# A nanobody against an archaeal alcohol dehydrogenase, substitution by substitution

Let us begin with an isoleucine. It sat on a strand of our target, the iron-containing alcohol dehydrogenase of Sulfolobus acidocaldarius, and all three binding loops (CDRs) of the starting nanobody reached it. Every structure here, and every gain, loss or tie, was estimated by computation rather than measured.

The target sequence: MEIKEHIINLPKHIYTGYGILDNFRNYLQTLNLPQPFLVITGPVIHQEIFSKRIEEHIKDFKYEVVIVNKSDLSEAEKVEDIARQKGIKTILGVGGGTVIDIAKFTAYKIDLSLIHI

The starting nanobody: QVQLQESGGGLVQPGGSLRLSCTASESLNFLYNMGWYRQISGKERELVARIKIYDGGTDYSDSVKGRFTITRDNTKNTVYLQMNSLKRGDTAVYYCNAKPLSSRDRDDIWGQGTQVTVSS

This is the structural model for those sequences.
Amino acid sequence: MEIKEHIINLPKHIYTGYGILDNFRNYLQTLNLPQPFLVITGPVIHQEIFSKRIEEHIKDFKYEVVIVNKSDLSEAEKVEDIARQKGIKTILGVGGGTVIDIAKFTAYKIDLSLIHI
Amino acid sequence: QVQLQESGGGLVQPGGSLRLSCTASESLNFLYNMGWYRQISGKERELVARIKIYDGGTDYSDSVKGRFTITRDNTKNTVYLQMNSLKRGDTAVYYCNAKPLSSRDRDDIWGQGTQVTVSS
Repeated sequence: MEIKEHIINLPKHIYTGYGILDNFRNYLQTLNLPQPFLVITGPVIHQEIFSKRIEEHIKDFKYEVVIVNKSDLSEAEKVEDIARQKGIKTILGVGGGTVIDIAKFTAYKIDLSLIHI
Repeated sequence: QVQLQESGGGLVQPGGSLRLSCTASESLNFLYNMGWYRQISGKERELVARIKIYDGGTDYSDSVKGRFTITRDNTKNTVYLQMNSLKRGDTAVYYCNAKPLSSRDRDDIWGQGTQVTVSS
């Protein structure tokens, strides 16, 4: 599958993958975005998607994982602080609603690229 | 690697109280849950109490419900187990446990254990 790039000024860049879970490692290598990544996911998606299907494909990458549960300012500030503390260079959002809200805010706030899946 | 440091064990009379502490070497936000298991002499290690970091949800074994309380302080990267109304059957080695959000490099993380002895 070819990767469609959606370039938006805020965040720095937004990349959206379609149907790529089985070949996710190659997708990330093609994008060649700087590491370490911060994986932002939700409680259910962490257990059902990230741990089972995604993490094995990024085990050789530098990354950290956090769970977000609410789409509010305190959760967003927590994630921003973690991203700054860990020197995160790219945001990887795995999930919908709450995850994408926090991931977009964080990527915008500290001028990082965002991969959403 | 996250490390866990336990404190607060000791000798106490039946009916007494103890508070165990377990401090993680980095932010609790990288953990799925944290808690306490115990090993009573001659028995297998069993869950005592645990707390999910993202929402504060708690889980207790039936043998300690109403007597033990697990709490956390995210600013100190610490969880506490308040043990009240202690019984001789609570005598065990208590182990702090943490489950990371990333499983790439590690299984669950365990403390070294702290002895709790309930004796008159």

Numbering ran sequentially along each chain, without an antibody scheme, which made our isoleucine Ile67. A script chose the substitutions, making each candidate from the best sequence so far, which I will call the working design.

## N29Q

Following N29Q, the nanobody was predicted to bind far more weakly. In CDR1, Asn29 had rested against the target's helical residues Lys78 and Ile82. Glutamine carries the same amide one carbon farther out and may have fitted poorly, but no reliable pose emerged to show this.

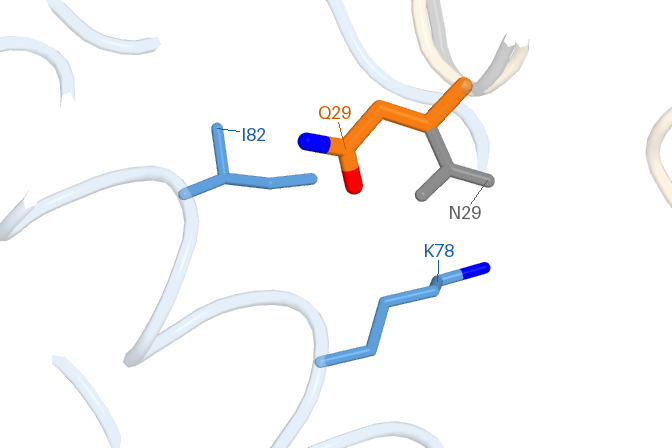
N29Q overlaid on the earlier pose, with the old side chain gray, the new one orange, and target Lys78 and Ile82 blue. Each close-up shows one of several predicted models, with close polar atoms joined by dashes; the discussion ignores those that don't recur across predictions.

## Y32H+L101V

Against the target, Y32H+L101V made for a worse predicted binder. Tyr32 in CDR1 had touched target Gln47 and Ile67, while Leu101 in CDR3 covered target His46 and Val65 through Ile67. The smaller replacements perhaps covered less surface, though this candidate could not be placed with confidence.

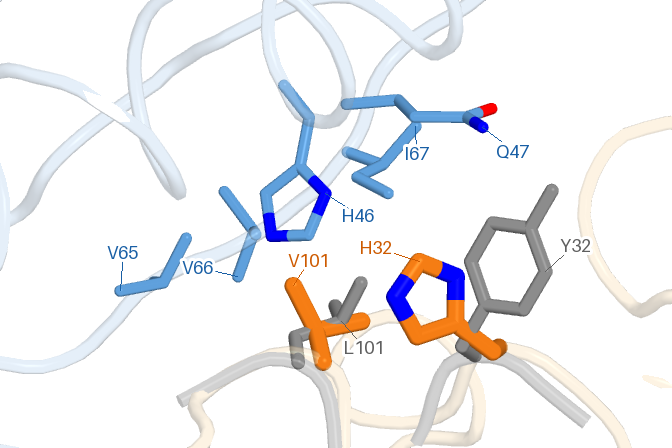
Y32H+L101V beside target His46, Gln47, Val65, Val66 and Ile67.

## L101N

For L101N, the computed result was tighter binding. The binder's Asn101 kept the main-chain hydrogen bond to target His46 and still lay against Val65 and Ile67. It gave up packing against His46 and Val66, but its side chain now hydrogen-bonded to the backbone of Val65. An amide suits the exposed edge of a strand, which plausibly explained the gain. This became the working design.

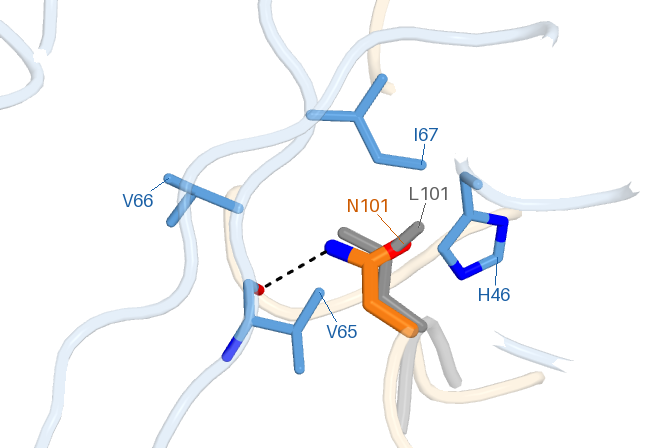
L101N beside target His46, Val65, Val66 and Ile67.

## Y32W+S102K

Of the working design and the Y32W+S102K candidate, the better predicted binder was the candidate. The binder's Tyr32 had by now been touching target His46 and Ile67 and hydrogen-bonding to Gln47. Tryptophan lost that bond but spread its larger ring over Pro43, His46, Gln47 and Ile67.

In CDR3, Ser102 had hydrogen-bonded to target Glu55 and Tyr63. Lysine instead laid its long chain along Tyr63 and Val65 and bonded to the backbone of Tyr63, while the binder's Arg104 came off that tyrosine. Broader packing at either position may have helped, and both substitutions were carried forward.

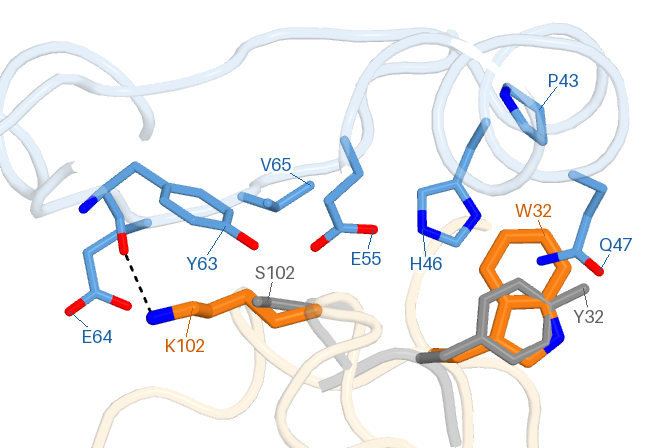
Y32W+S102K among target Pro43, His46, Gln47, Glu55, Tyr63 and Val65.

## S103D+R104V

Incorporating S103D+R104V was predicted to reduce affinity sharply. Ser103 in CDR3 had hydrogen-bonded to target Glu55 through both backbone and hydroxyl, whereas Arg104 only grazed it. Adding a negative charge and removing a positive one beside a glutamate could be repulsive, although the model offered no dependable pose.

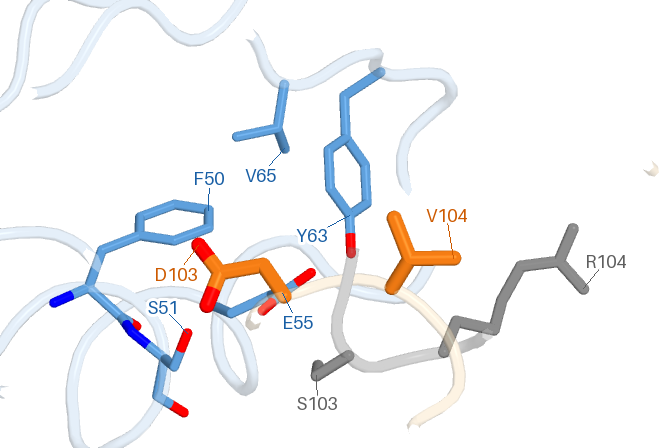
S103D+R104V overlaid on the earlier pose, near target Phe50, Ser51, Glu55 and Tyr63.

## S103V

Following S103V, modelled binding was much weaker. This time the binder's Ser103 changed alone, and again the pose was uncertain. Valine is uncharged, so repulsion could not be the common explanation. More likely, target Glu55 favored a small hydrogen-bond donor here.

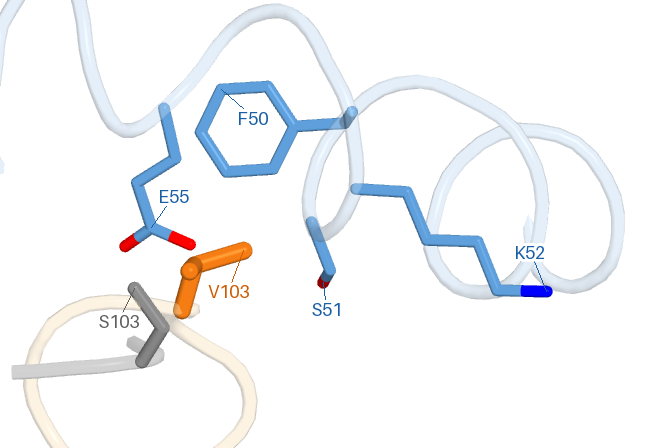
S103V overlaid on the earlier pose, near target Phe50, Ser51, Lys52 and Glu55.

## Y54V+N101K

Against the target, Y54V+N101K made for a far worse binder in the prediction. Tyr54 in CDR2 had leaned on target Pro43, Ile67 and Asn69. The pair removed both that ring and the amide bonded to target Val65, and I cannot divide the blame or describe new contacts with confidence.

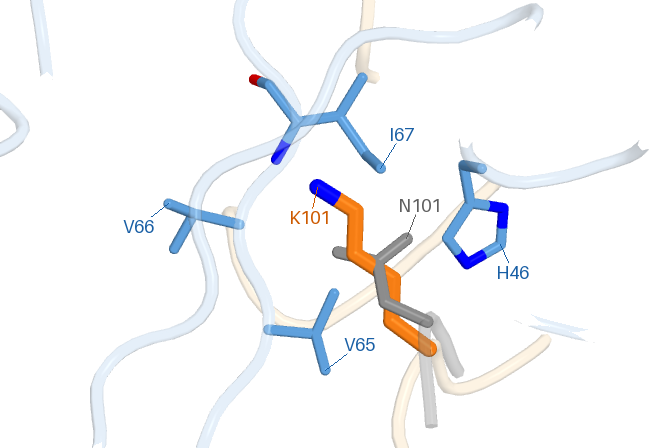
N101K overlaid on the earlier pose, near target His46, Val65 and Ile67.

## R104K

For R104K, computed binding was about the same. The binder's Arg104 had only brushed target Glu55, and lysine made similarly faint contact with Glu55, Lys59 and Tyr63. Exchanging positive side chains at the rim apparently mattered little, and the working design kept arginine.

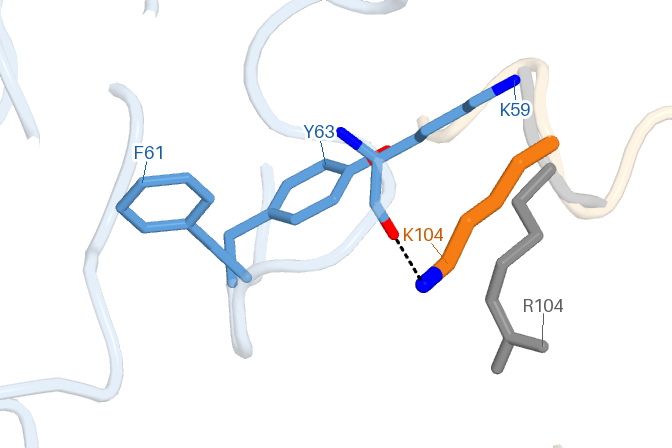
R104K beside target Lys59, Phe61 and Tyr63.

## N101P+R106G

Between the working design and N101P+R106G, the prediction strongly preferred the working design. Proline has neither a backbone NH nor a side-chain amide, so it probably disrupted the bonds from binder position 101 to target His46 and Val65. Arg106 in CDR3 had no lasting target contact, but glycine could have loosened the loop. No convincing pose was found.

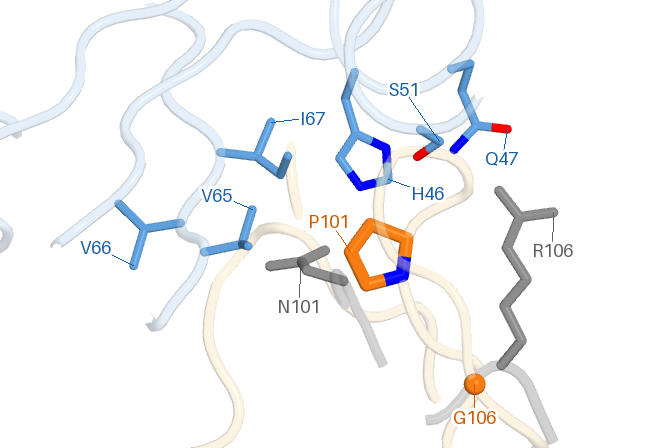
N101P+R106G overlaid on the earlier pose, near target His46, Gln47, Val65 and Ile67.

## N29Y+D55G

Incorporating N29Y+D55G was expected to lower affinity greatly. Yet the binder's residue 29 still met target Lys78 and Ile82, and residue 55 in CDR2 still skimmed target Asn69. The neighboring Tyr54 lost its contact with Asn69, but the contacts hardly explained so large a drop.

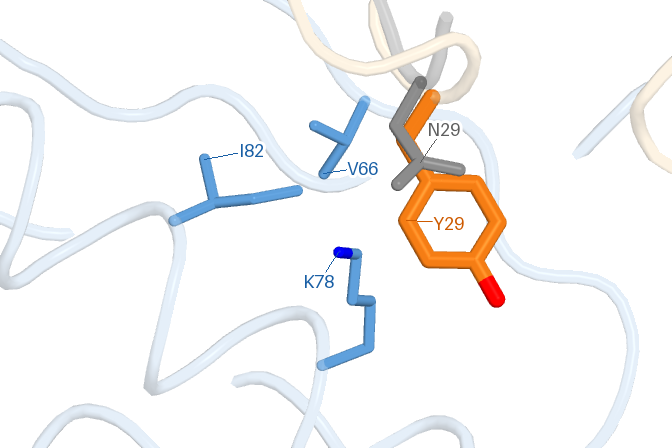
N29Y beside target Val66, Lys78 and Ile82.

## N101L+K102S

Following N101L+K102S, the nanobody was predicted to bind far more weakly. This restored the original CDR3, removing the side chains bonded to the target backbone at Val65 and Tyr63, and left the pose unresolved. The binder's Trp32 evidently could not sustain the improvement alone.

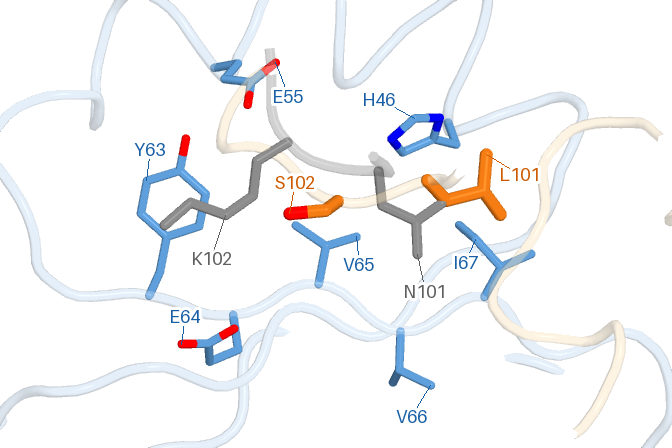
N101L+K102S beside target His46, Glu55, Tyr63, Val65 and Ile67.

## D55L+N101H

Against the target, D55L+N101H made for a much poorer modelled binder. The binder's Asp55 had scarcely reached target Asn69, while Asn101 fitted against Val65 and Ile67. Histidine may have been too bulky there, but with paired substitutions and no trustworthy pose, that remained a guess.

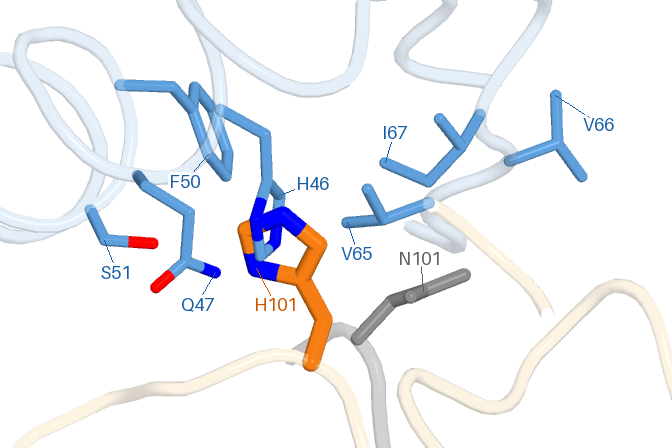
N101H overlaid on the earlier pose, near target His46, Phe50, Val65 and Ile67.

## F30K

For F30K, the computation gave far weaker binding. Phe30 in CDR1 had nestled among target Glu64, Val66, Ile82 and Lys86, between strand and helix. The candidate had no settled placement, and I infer that a flexible, charged chain replaced the ring poorly against valine and isoleucine.

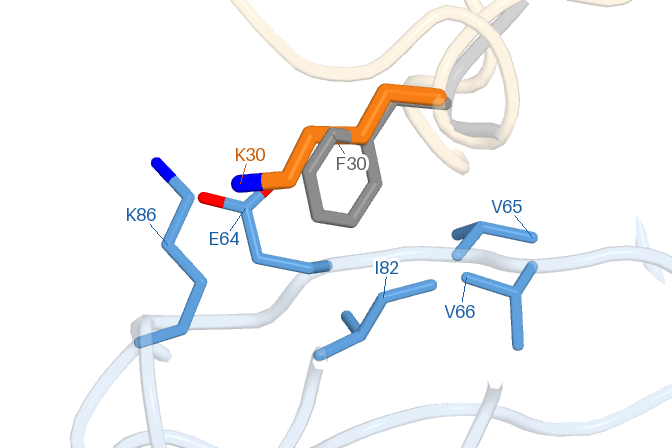
F30K overlaid on the earlier pose, near target Glu64, Val66, Ile82 and Lys86.

## Y54K

Of the working design and Y54K, the better predicted binder was the working design, by a wide margin. Here the binder's Tyr54 was replaced alone, and no reliable pose remained. Its flat ring probably gave target Pro43, Ile67 and Asn69 a surface that lysine could not.

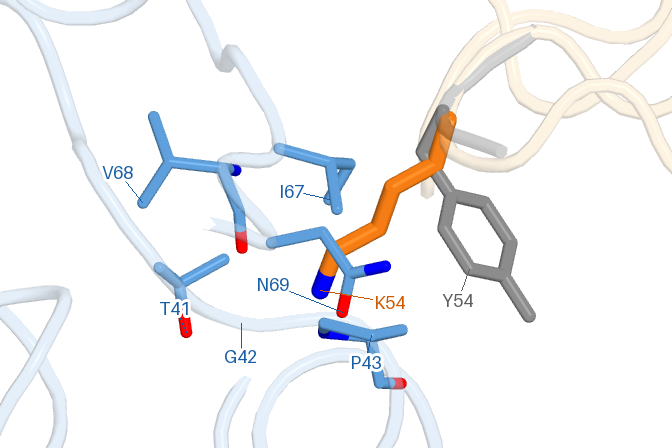
Y54K overlaid on the earlier pose, near target Pro43, Ile67 and Asn69.

## E26P

Incorporating E26P cut predicted affinity steeply. Glu26 in CDR1 had formed a salt bridge with target Lys86, whereas proline made no persistent contact. New packing between the binder's Arg104 and target Glu55 did not compensate. The lost charge pair was a likely cause, though proline might also have bent the loop.

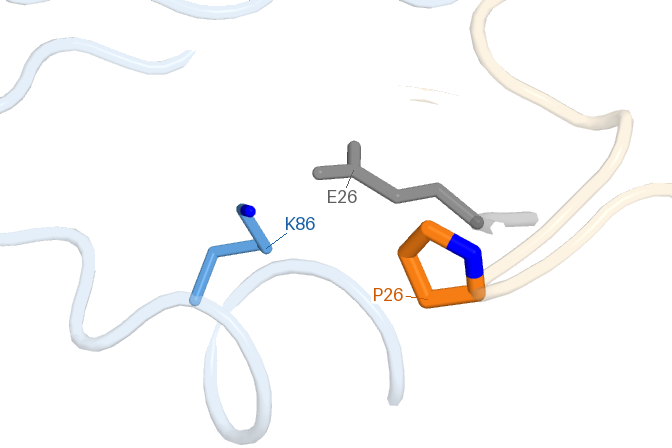
E26P beside target Lys86.

## W32F+K102S

Following W32F+K102S, computed binding was far weaker. The binder's Phe32 still reached target His46 and Ile67, but no longer Pro43 or Gln47. Ser102 recovered its hydrogen bonds to target Glu55 and Tyr63 but lacked lysine's packing along Tyr63 and Val65. Since the binder's Arg104 took over bonding to the Tyr63 backbone, lost packing seemed the likelier cause.

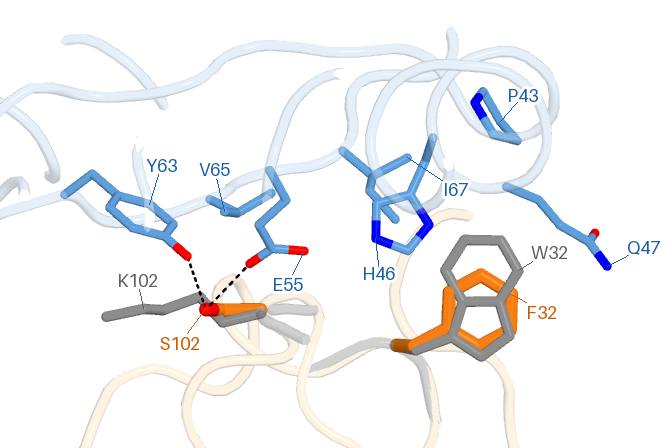
W32F+K102S among target Pro43, His46, Gln47, Glu55, Tyr63, Val65 and Ile67.

## Y54D

Against the target, Y54D made for a far worse predicted binder. As with lysine at this CDR2 position, the pose was undetermined. Both charges had now fared badly, suggesting that what mattered was the ring against target Pro43 and Ile67.

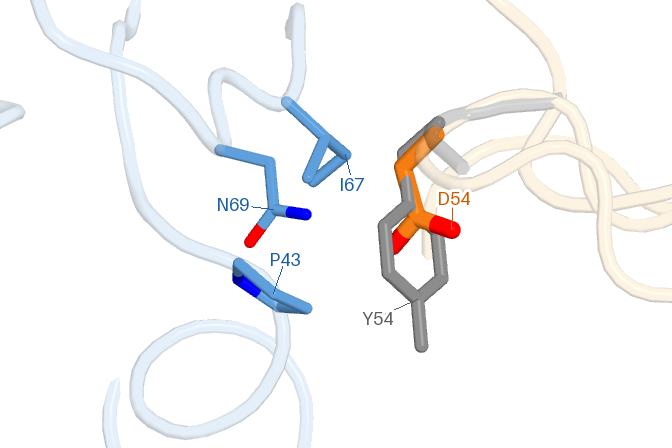
Y54D overlaid on the earlier pose, near target Pro43, Ile67 and Asn69.

## N101S+R104N

For N101S+R104N, the computed outcome was much weaker binding. The binder's Ser101 kept asparagine's contacts except the hydrogen bond to the backbone of target Val65, perhaps being too short. Meanwhile its Asn104 packed and hydrogen-bonded with target Glu55, and its Asn29 gained contact with target Val66 and bonds to the Ile67 backbone. Notice that added contacts did not ensure improvement. The missing Val65 bond was a suspect, but this pair did not isolate it.

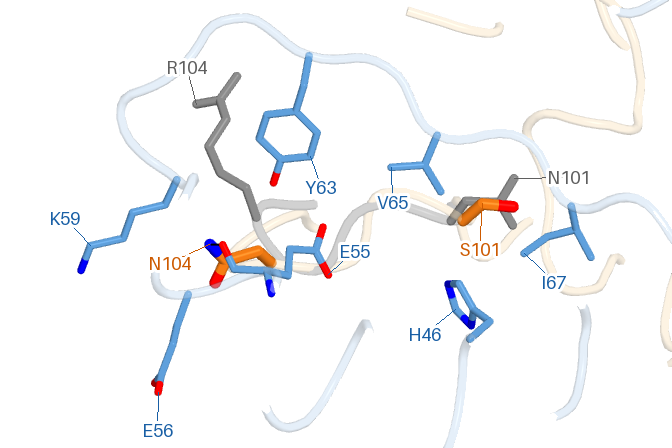
N101S+R104N beside target His46, Glu55, Val65 and Ile67.

## K102G

Between the working design and K102G, the working design was predicted to bind far better. Glycine in CDR3 gave up lysine's packing and its bond to the target's Tyr63 backbone, merely grazing Phe50, Glu55 and Val65. The binder's Ser103 also lost its side-chain bond to Glu55, so a more flexible loop may have spread the damage.

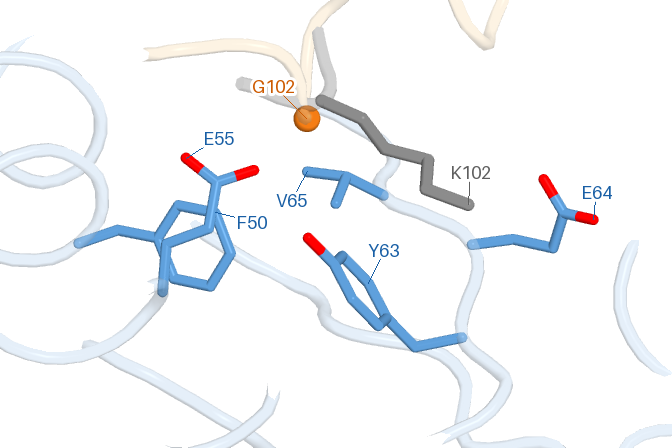
K102G beside target Phe50, Glu55, Tyr63 and Val65.

## What this target wanted from a binder

The best design overall carried Y32W+L101N+S102K. It was predicted to bind far better than the starting nanobody, with moderate confidence in its modelled interface.

Its sequence: QVQLQESGGGLVQPGGSLRLSCTASESLNFLWNMGWYRQISGKERELVARIKIYDGGTDYSDSVKGRFTITRDNTKNTVYLQMNSLKRGDTAVYYCNAKPNKSRDRDDIWGQGTQVTVSS

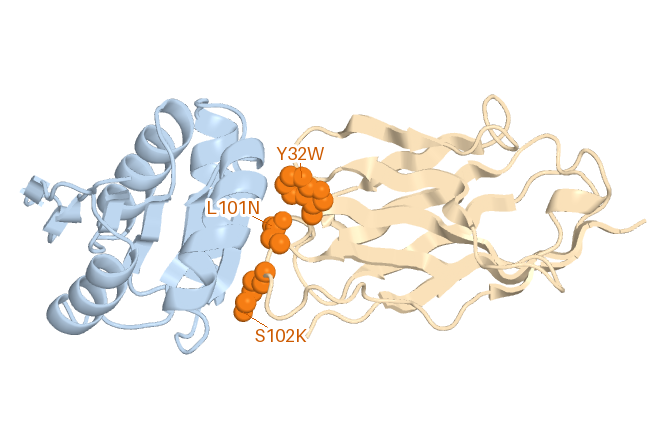
The final complex, with the target pale blue, the binder pale orange and the Y32W+L101N+S102K side chains as orange spheres.

So what should you take away? The predictions favored aromatic rings in the binder's first two loops: Phe30 between target Val66 and Ile82, and Trp32 and Tyr54 around target Pro43 and Ile67. Beside them, they favored a compact Asn29 and an acidic Glu26 facing target Lys86.

In CDR3, they favored side chains that both lay along the target's strand and hydrogen-bonded to its backbone, Asn101 at Val65 and Lys102 at Tyr63, followed by the small hydroxyl of Ser103 for target Glu55. Binder position 104 tolerated either arginine or lysine.

They argued against charged replacements for the binder's rings at 30 and 54, a longer amide at 29, proline at 26, glycine at 102 and valine at 103. Hold the preference for Trp32 more loosely, because that position only ever changed together with another.